Side-chain replacements in an antibody Fv modelled against a Pseudoxanthomonas monooxygenase

The site considered here, on the antibiotic biosynthesis monooxygenase from Pseudoxanthomonas, posed a problem of mixed chemistry. Helices bearing nonpolar side chains and an arginine lay beside a strand rich in tyrosine and aspartate, so a binder had to cover hydrophobic surface while accommodating charges and backbone polar groups. All structures and changes in binding described here were computed rather than measured.

Target sequence: MRSVLAFNGHTVTSGPRTFGFGTKDFPPMYLPVAPLSTTYSYGLATFIKVHAGARDAFVEVLSEVASVACQSPGCLEYIISRVPNDPDGVFVTEFWRNFDDQRGALQLPAITALIERCAPLIDYYDQKPLEPVA

Starting Fv: VH: DVKLVESGGGLVKLGGSLKLSCAASGFDLDDFLMSWVRQTPEKRLELVAVILNLFALIYYPDTVKGRFTISRDNAQNTLYLQMSSLKSEDTALYYCARSLRYGIWAPGYWGQGTTLTVSS VL: DVVMTQTPLSLPVSLGDQASISCRSSQSLLDKYSGNNLHWYLQKPGQSPKLLIYKVSNRFSGVPDRFSGSGSGTDFTLKISRVEAEDLGVYFCSQAFNLNITFGGGTKLEIK

Predicted structure:
Amino acid sequence: MRSVLAFNGHTVTSGPRTFGFGTKDFPPMYLPVAPLSTTYSYGLATFIKVHAGARDAFVEVLSEVASVACQSPGCLEYIISRVPNDPDGVFVTEFWRNFDDQRGALQLPAITALIERCAPLIDYYDQKPLEPVA
Amino acid sequence: DVKLVESGGGLVKLGGSLKLSCAASGFDLDDFLMSWVRQTPEKRLELVAVILNLFALIYYPDTVKGRFTISRDNAQNTLYLQMSSLKSEDTALYYCARSLRYGIWAPGYWGQGTTLTVSS
Amino acid sequence: DVVMTQTPLSLPVSLGDQASISCRSSQSLLDKYSGNNLHWYLQKPGQSPKLLIYKVSNRFSGVPDRFSGSGSGTDFTLKISRVEAEDLGVYFCSQAFNLNITFGGGTKLEIK
């Protein structure tokens, strides 16, 4: 399923956009089973510091993770950003329908294989779970 | 101040089950690689299980794969080891360990351990 | 599995001696990006293991500078320049190159 939110600057595939055109009467665009207010109940903000020189290799593999992950149920956004002025810094922003969908996607064989390639490149990380409200 | 307190050890018969707990304080379990490491009666150290919240990584050596399950409870900041189909070679002192802040794979902080004895 | 071999198994010393402990891995612990993933632990009598040195030569917080580590690839050494009573116990090397962390068999540092 594609995400209903789209963010510029990344290869993460988003689902069909929900459109509103002011006073026009359109039928609601198809959404996943849940209303928008319950579409994404789980977020993650992750700062990753990779070992010196490893950022391009890390981003390349993690971009494949993002692409596969957002084909899975419940992935709304998976955005990978380089941190300006930090040559080893990467920031990952994820939004999911719920916690179980995020964990289920990471158990897919294709994602597990990609993670085995990129996880050793990580020096440390800081991760904050998020509860989206708007 | 990092603290790890293991509990739940005891005497169990062959083929039995037991659940160990590790209460963590001074840090959030989600931010670190957590592991269970056991020390055998011969004093050898052996990895039992690893969990890392990042990427939902879980690893078990072949000696325990399929019999042991590592898990965590974020609300209680507690790590668990569910053990089943216990064998005599599972007799050991079980430690809970947390990785360093940097180089997240190495055990850095260890608890005092809890003893499992498997009797025939 | 990466096999870690320590020598000697027992190392009797007098206080003030220099001590040297060897650790050999069955495969290289050198990673292109992360360096050598070899660590040392000390387990004092009746205590849990404690991290001493990480990534070959980095002393963990509170570890005295009489402890030093060296080596690369498959061969590593821990040295204690002047053994003190508090240094007695069992030393373990460990590799954490991947999630399958393995340990050496230990070297007991004890008084002659």

Numbering is sequential along each chain and follows no antibody scheme. Binder residues are marked HC (heavy chain) or LC (light chain), and unmarked residues belong to the target. In the starting model, CDR-H2 placed HC Phe55 among hydrophobic side chains, CDR-H3 ran along the strand from Asp123 to Asp126, and CDR-L1 lay near His51 and Ala54. Each trial was built on, and compared with, the best design up to that point, called the working design.

Trial 1 combined HC L54W with LC Y33I. HC Leu54 had rested on Tyr125, and LC Tyr33 on Gly53, Ala54 and Leu121. Computed binding went down sharply, and the starting design was kept. The variant could not be placed reliably on the target. An indole may have been too large for the leucine's space, although the two replacements were not separated.

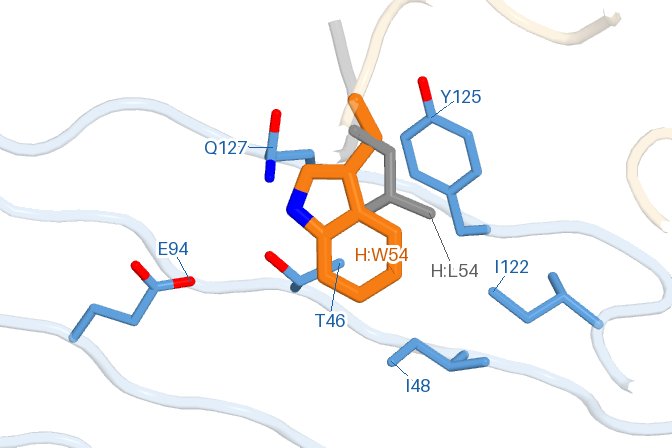
HC L54W near Ile48, Ile122 and Tyr125, with the old side chain gray, the new one orange and target residues blue. Throughout, dashed lines are the polar contacts of just the one model drawn; the text follows the consensus of the predictions, so the two can differ.

Trial 2 paired HC A56G with LC Y33L. HC Ala56 had lain against Arg103 and Leu106, its backbone hydrogen-bonded to Gln107, while LC Tyr33 had covered the Ala54 patch. The pair was predicted to be severely damaging and was dropped. No dependable pose emerged. Glycine removes a methyl group and frees the backbone, which might have loosened CDR-H2.

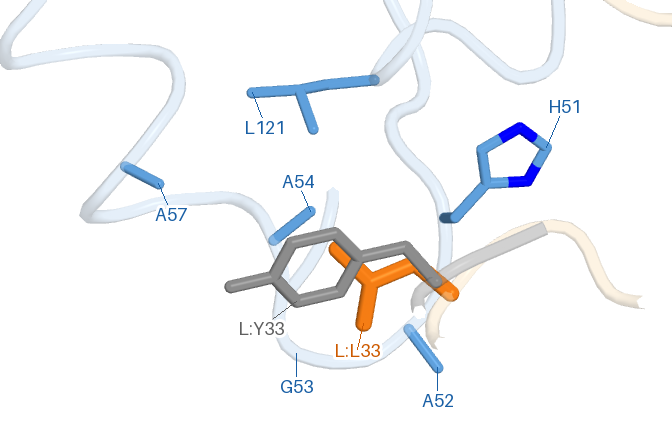
LC Y33L laid onto the earlier design's pose, near Gly53, Ala54 and Leu121.

In trial 3, HC D31V changed an aspartate that had only grazed Tyr125, and HC A56N changed the alanine against Arg103 and Leu106. The variant ranked lower and was not retained. HC Val31 still only grazed Tyr125, and HC Asn56 made marginal contact. Hydrogen bonds from HC Asn53 to Arg103 and from HC Arg101 to the Tyr125 backbone disappeared. A larger, polar amide probably fitted poorly where a methyl group had sat.

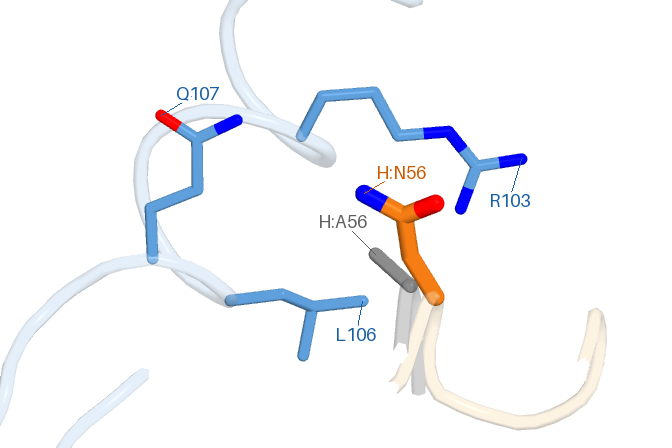
HC A56N with Arg103, Leu106 and Gln107.

Trial 4 introduced HC N53D and HC F55W. HC Asn53 had hydrogen-bonded to Arg103 and Gln127, and HC Phe55 had nestled among Leu62, Ile115, Cys118 and Ile122. Predicted affinity decreased, so neither was kept. HC Asp53 formed a salt bridge with Arg103, and HC Trp55 additionally reached Phe58 and Leu106. However, HC Ala56 left Leu106, and HC Arg101 lost its bonds to Tyr125 and Asp126. The local gains apparently came at the expense of the wider fit.

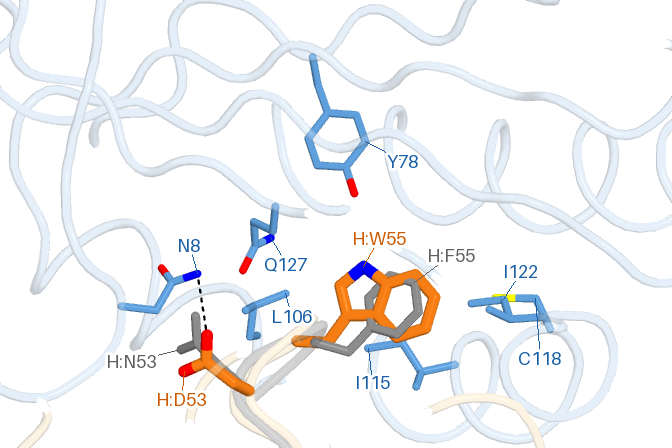
HC F55W and HC N53D with Leu106, Ile115, Cys118, Ile122 and Gln127.

Trial 5 applied HC D30Y and HC D31R to CDR-H1, where the first aspartate had bonded to Tyr125 through its backbone and the second had brushed the same residue. This variant scored below the working design and was set aside. HC Tyr30 kept the backbone bond. HC Arg31 paired with Asp126 but approached the like charge of Lys128, while HC Arg101 lost its bonds to Asp126 and Tyr125. Repulsion and competition between the arginines may have outweighed the new salt bridge.

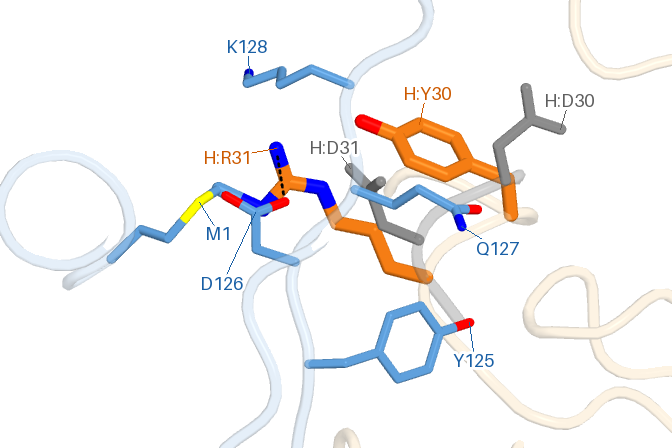
HC D31R and HC D30Y with Tyr125, Asp126, Gln127 and Lys128.

Trial 6 joined HC Y102H to LC Y33L, replacing tyrosines that had contacted Tyr124 and the Ala54 patch, respectively. The variant ranked far lower and was discarded. Its placement was too uncertain for contacts to explain the result, though a smaller, more polar histidine might have covered Tyr124 less well.

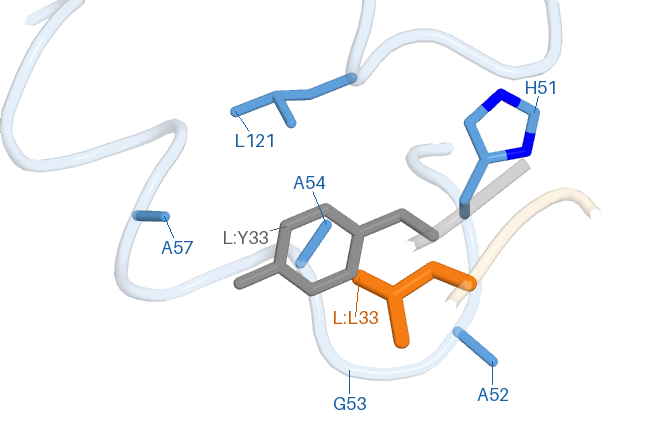
LC Y33L superimposed on the earlier design's pose, beside His51, Ala54, Ala57 and Leu121.

Trial 7 made HC D30N and HC D31N, at the aspartates that had offered Tyr125 a backbone hydrogen bond and a glancing contact. Computed binding went up, and this became the working design. HC Asn30 preserved the bond, while HC Asn31 settled against Tyr125 and hydrogen-bonded to Asp126 and the Gln127 backbone. The pose shifted, with HC Arg101 exchanging Asp126 for Asp123 and HC Tyr102 reaching Ala119. Neutral amides plausibly suited this acidic strand because they shed negative charge and could donate hydrogen bonds without the length or charge of arginine.

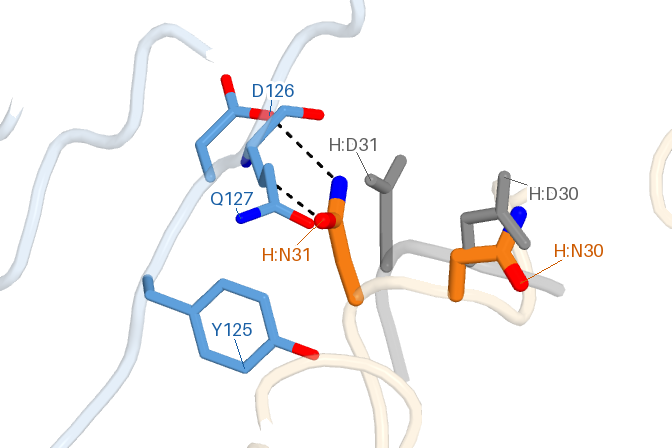
HC D31N and HC D30N with Tyr125, Asp126 and Gln127.

Trial 8 combined HC L54W with HC Y102R. HC Leu54 had sat by Tyr125, while HC Tyr102 now contacted Ala119, Ile122 and Tyr125 and bonded to the Ala119 backbone. Predicted affinity decreased greatly, and the working design stood. No reliable complex was obtained. Crowding by tryptophan or a charge introduced among nonpolar groups could each have contributed.

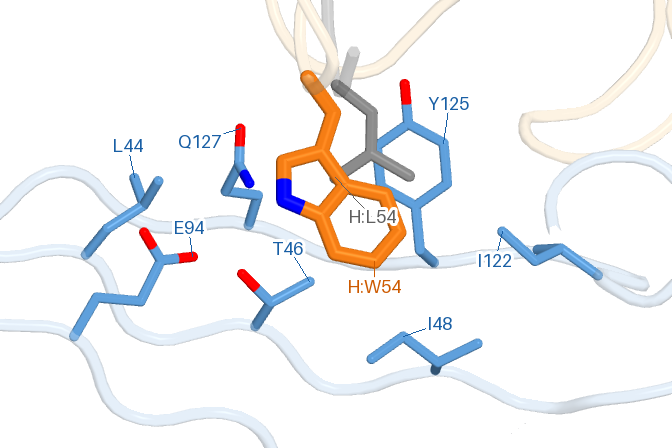
HC L54W with Thr46, Ile48, Ile122 and Tyr125.

Trial 9 tested HC L29I and LC K32S, at positions with no consistent target contact. The pair was predicted to be tolerated, ranking about level with the working design, and was not carried forward. Neither new residue engaged the target, which probably explained the neutral result. Elsewhere, HC Leu57 gained contact with Phe7 and HC Tyr102 lost its packing against Ala119.

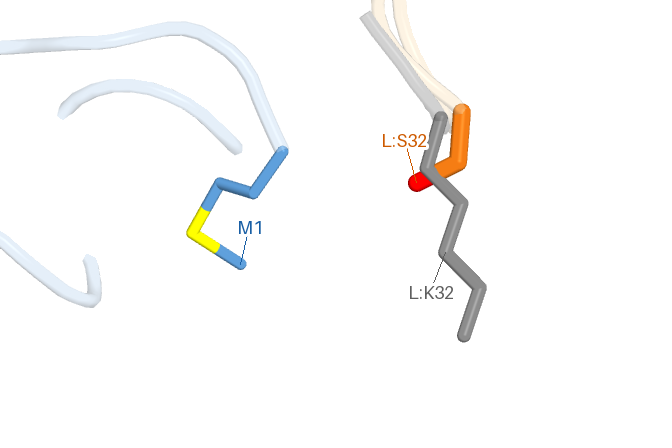
LC K32S and Met1, with the old binder laid onto the new pose.

Trial 10 introduced HC N31D and HC R101D. HC Asn31 had engaged Tyr125, Asp126 and Gln127, and HC Arg101 had lain along Asp123 and Tyr124, forming a salt bridge with the former. The variant scored far below the working design and was rejected. It had no well-defined pose. Placing carboxylates opposite Asp123 and Asp126 probably turned attraction into repulsion.

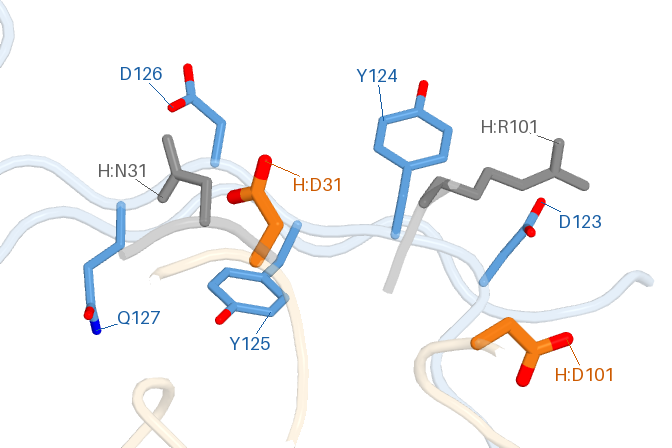
HC N31D and HC R101D with the target segment from Asp123 to Gln127.

In trial 11, the replacements were HC L52Y and HC G103Y. HC Leu52 had only skimmed Tyr125, whereas HC Gly103 had shared a main-chain hydrogen bond with Asp123. Computed binding went down steeply, and neither was adopted. The model gave no trustworthy arrangement. Backbone pairing requires close approach, which an aromatic ring at HC position 103 may have obstructed.

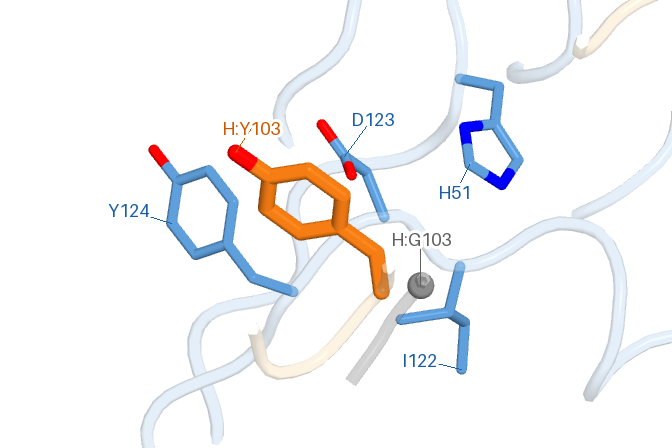
HC G103Y laid onto the earlier design's pose, near His51, Ile122, Asp123 and Tyr124.

Trial 12 paired HC G103S with LC G35P. The HC glycine had bonded to the Asp123 backbone, and the LC glycine had made no lasting contact. The combination was predicted to be advantageous and entered the working design. HC Ser103 only brushed Asp123 and Tyr124, while LC Pro35 lay against His51. In a shifted pose, HC Arg101 regained the Tyr125 backbone and HC Tyr102 returned to Tyr124. HC Phe55 recovered Leu62 but left Cys118 and Ala119. Proline may have stiffened CDR-L1 while serine remained small enough to fit, but their contributions could not be separated.

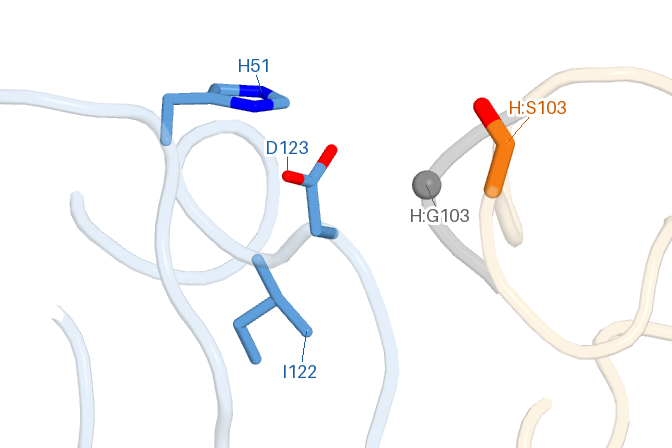
HC G103S with His51, Ile122 and Asp123.

Trial 13 made LC K32S and LC Y33N. LC Lys32 had lacked a steady partner, and LC Tyr33 had by then rested on Gly53, Ala54 and Ala57. Predicted affinity increased, and both replacements were carried forward. LC Ser32 lightly touched Ala54 and Leu121, and LC Asn33 scarcely reached Leu121. These contacts did not explain the gain. The tyrosine was evidently dispensable in this background, which cautioned against blaming its loss alone for trials 1, 2 and 6.

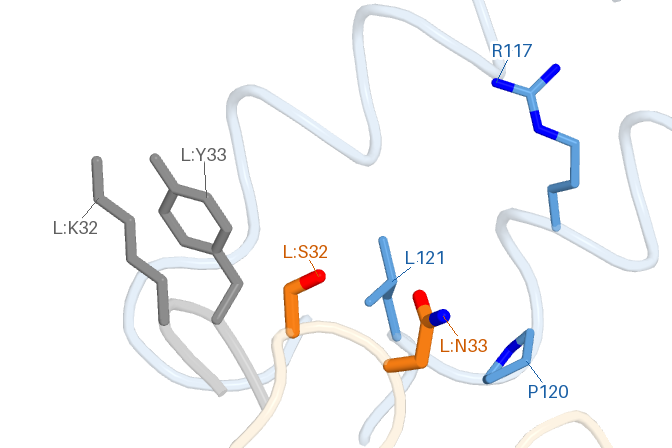
LC Y33N and LC K32S near Arg117, Pro120 and Leu121, with the old binder laid onto the new pose.

Trial 14 introduced HC L54F and HC A56Y, where the leucine had contacted Tyr125 and the alanine Leu106. The variant ranked lower and was not kept. HC Phe54 reached Thr46, Ile48, Ile122 and Tyr125, and HC Tyr56 lay across Gln102, Arg103 and Leu106, hydrogen-bonding to Gln102. Yet HC Asn53 lost a hydrogen bond to Arg103, as in trial 3. Larger neighbours may have disturbed a polar interaction that extra packing could not replace.

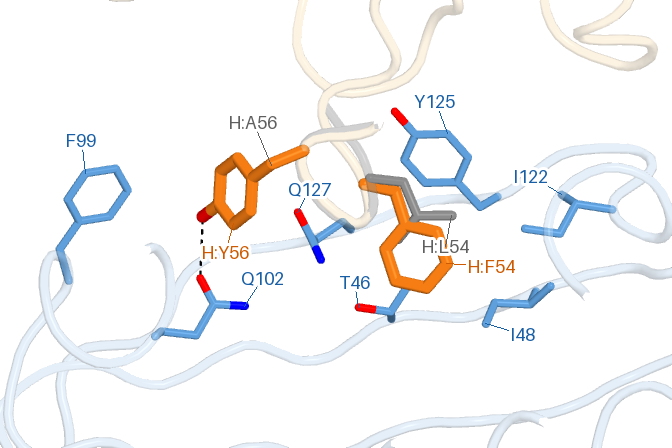
HC L54F and HC A56Y with Thr46, Ile48, Gln102, Ile122 and Tyr125.

Trial 15 combined HC Y102W with LC S32N. HC Tyr102 had leaned on Tyr124, and LC Ser32 had grazed Ala54 and Leu121. The pair was predicted to be strongly damaging, leaving the working design unchanged. HC Trp102 spread over Ala119, Ile122, Tyr124 and Tyr125, while LC Asn32 found no stable partner. HC Arg101 and HC Trp105 lost hydrogen bonds to the backbones of Tyr125 and Ala119, respectively, and HC Ile104 lost its packing against Asp123. The larger ring probably displaced the surrounding loop.

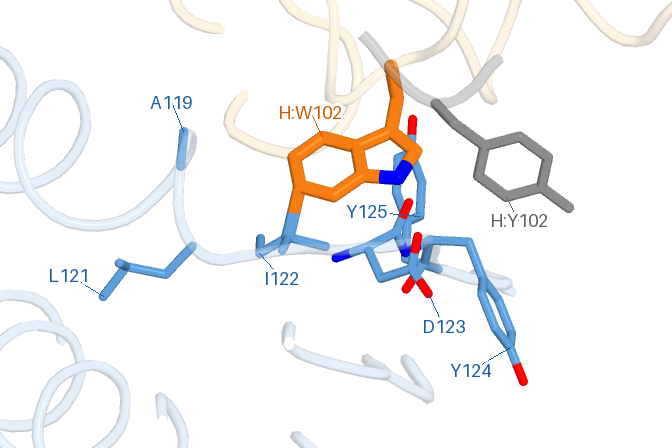
HC Y102W near Ala119, Ile122, Tyr124 and Tyr125, with the old binder laid onto the new pose.

Trial 16 tested HC F55G and HC S103L. HC Phe55 had sat against Leu62 and Ile115, and HC Ser103 had just reached Asp123. The variant scored far below the working design and was dropped. No convincing pose was found. Removing the ring presumably left hydrophobic surface uncovered, and leucine may have crowded the strand.

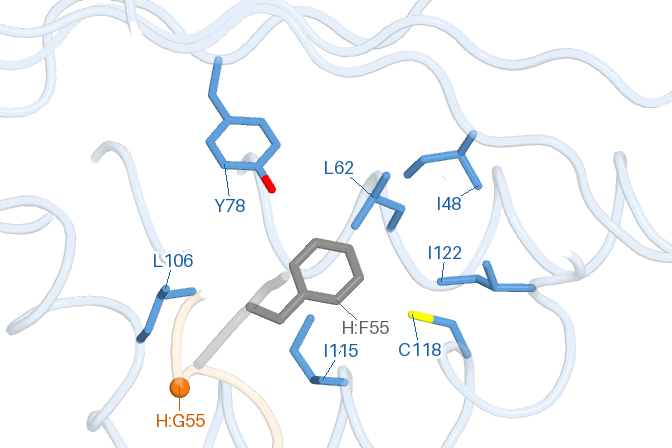
HC F55G laid onto the earlier design's pose, among Leu62, Ile115, Cys118 and Ile122.

The best design overall came from trial 13 and ranked far higher than the start, with a confidently predicted interface. It carried HC D30N, HC D31N, HC G103S, LC K32S, LC Y33N and LC G35P.

Final Fv: VH: DVKLVESGGGLVKLGGSLKLSCAASGFDLNNFLMSWVRQTPEKRLELVAVILNLFALIYYPDTVKGRFTISRDNAQNTLYLQMSSLKSEDTALYYCARSLRYSIWAPGYWGQGTTLTVSS VL: DVVMTQTPLSLPVSLGDQASISCRSSQSLLDSNSPNNLHWYLQKPGQSPKLLIYKVSNRFSGVPDRFSGSGSGTDFTLKISRVEAEDLGVYFCSQAFNLNITFGGGTKLEIK

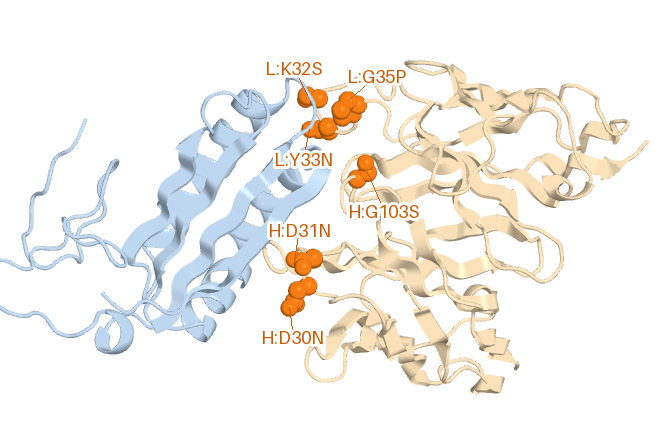
The whole final complex, with the target pale blue, the binder pale orange and side chains differing from the start as orange spheres.

Because replacements came in pairs, preferences at single positions remained inferences. In CDR-H2, the predictions favored HC Phe55 against Leu62 and Ile115, a neutral HC Asn53 bonding to Arg103, an aliphatic HC Leu54 on Tyr125 and a small HC Ala56 on Leu106. In CDR-H3, they favored hydrogen bonds to the target backbone from HC Arg101, HC Ile104 and HC Trp105, with HC Tyr102 on Tyr124 and a small residue at HC position 103. Neutral amides were preferred at HC positions 30 and 31, although the contacts first made by HC Asn31 were not prominent in the final model. The light chain supplied LC Pro35 against His51, LC Lys55 paired with Asp123 and LC Leu99 against Glu116 and Pro120, while small polar residues sufficed at LC positions 32 and 33. The predictions disfavored carboxylates facing the acidic strand, glycine at HC positions 55 and 56, and bulkier side chains that gained local contact at the cost of neighbouring hydrogen bonds.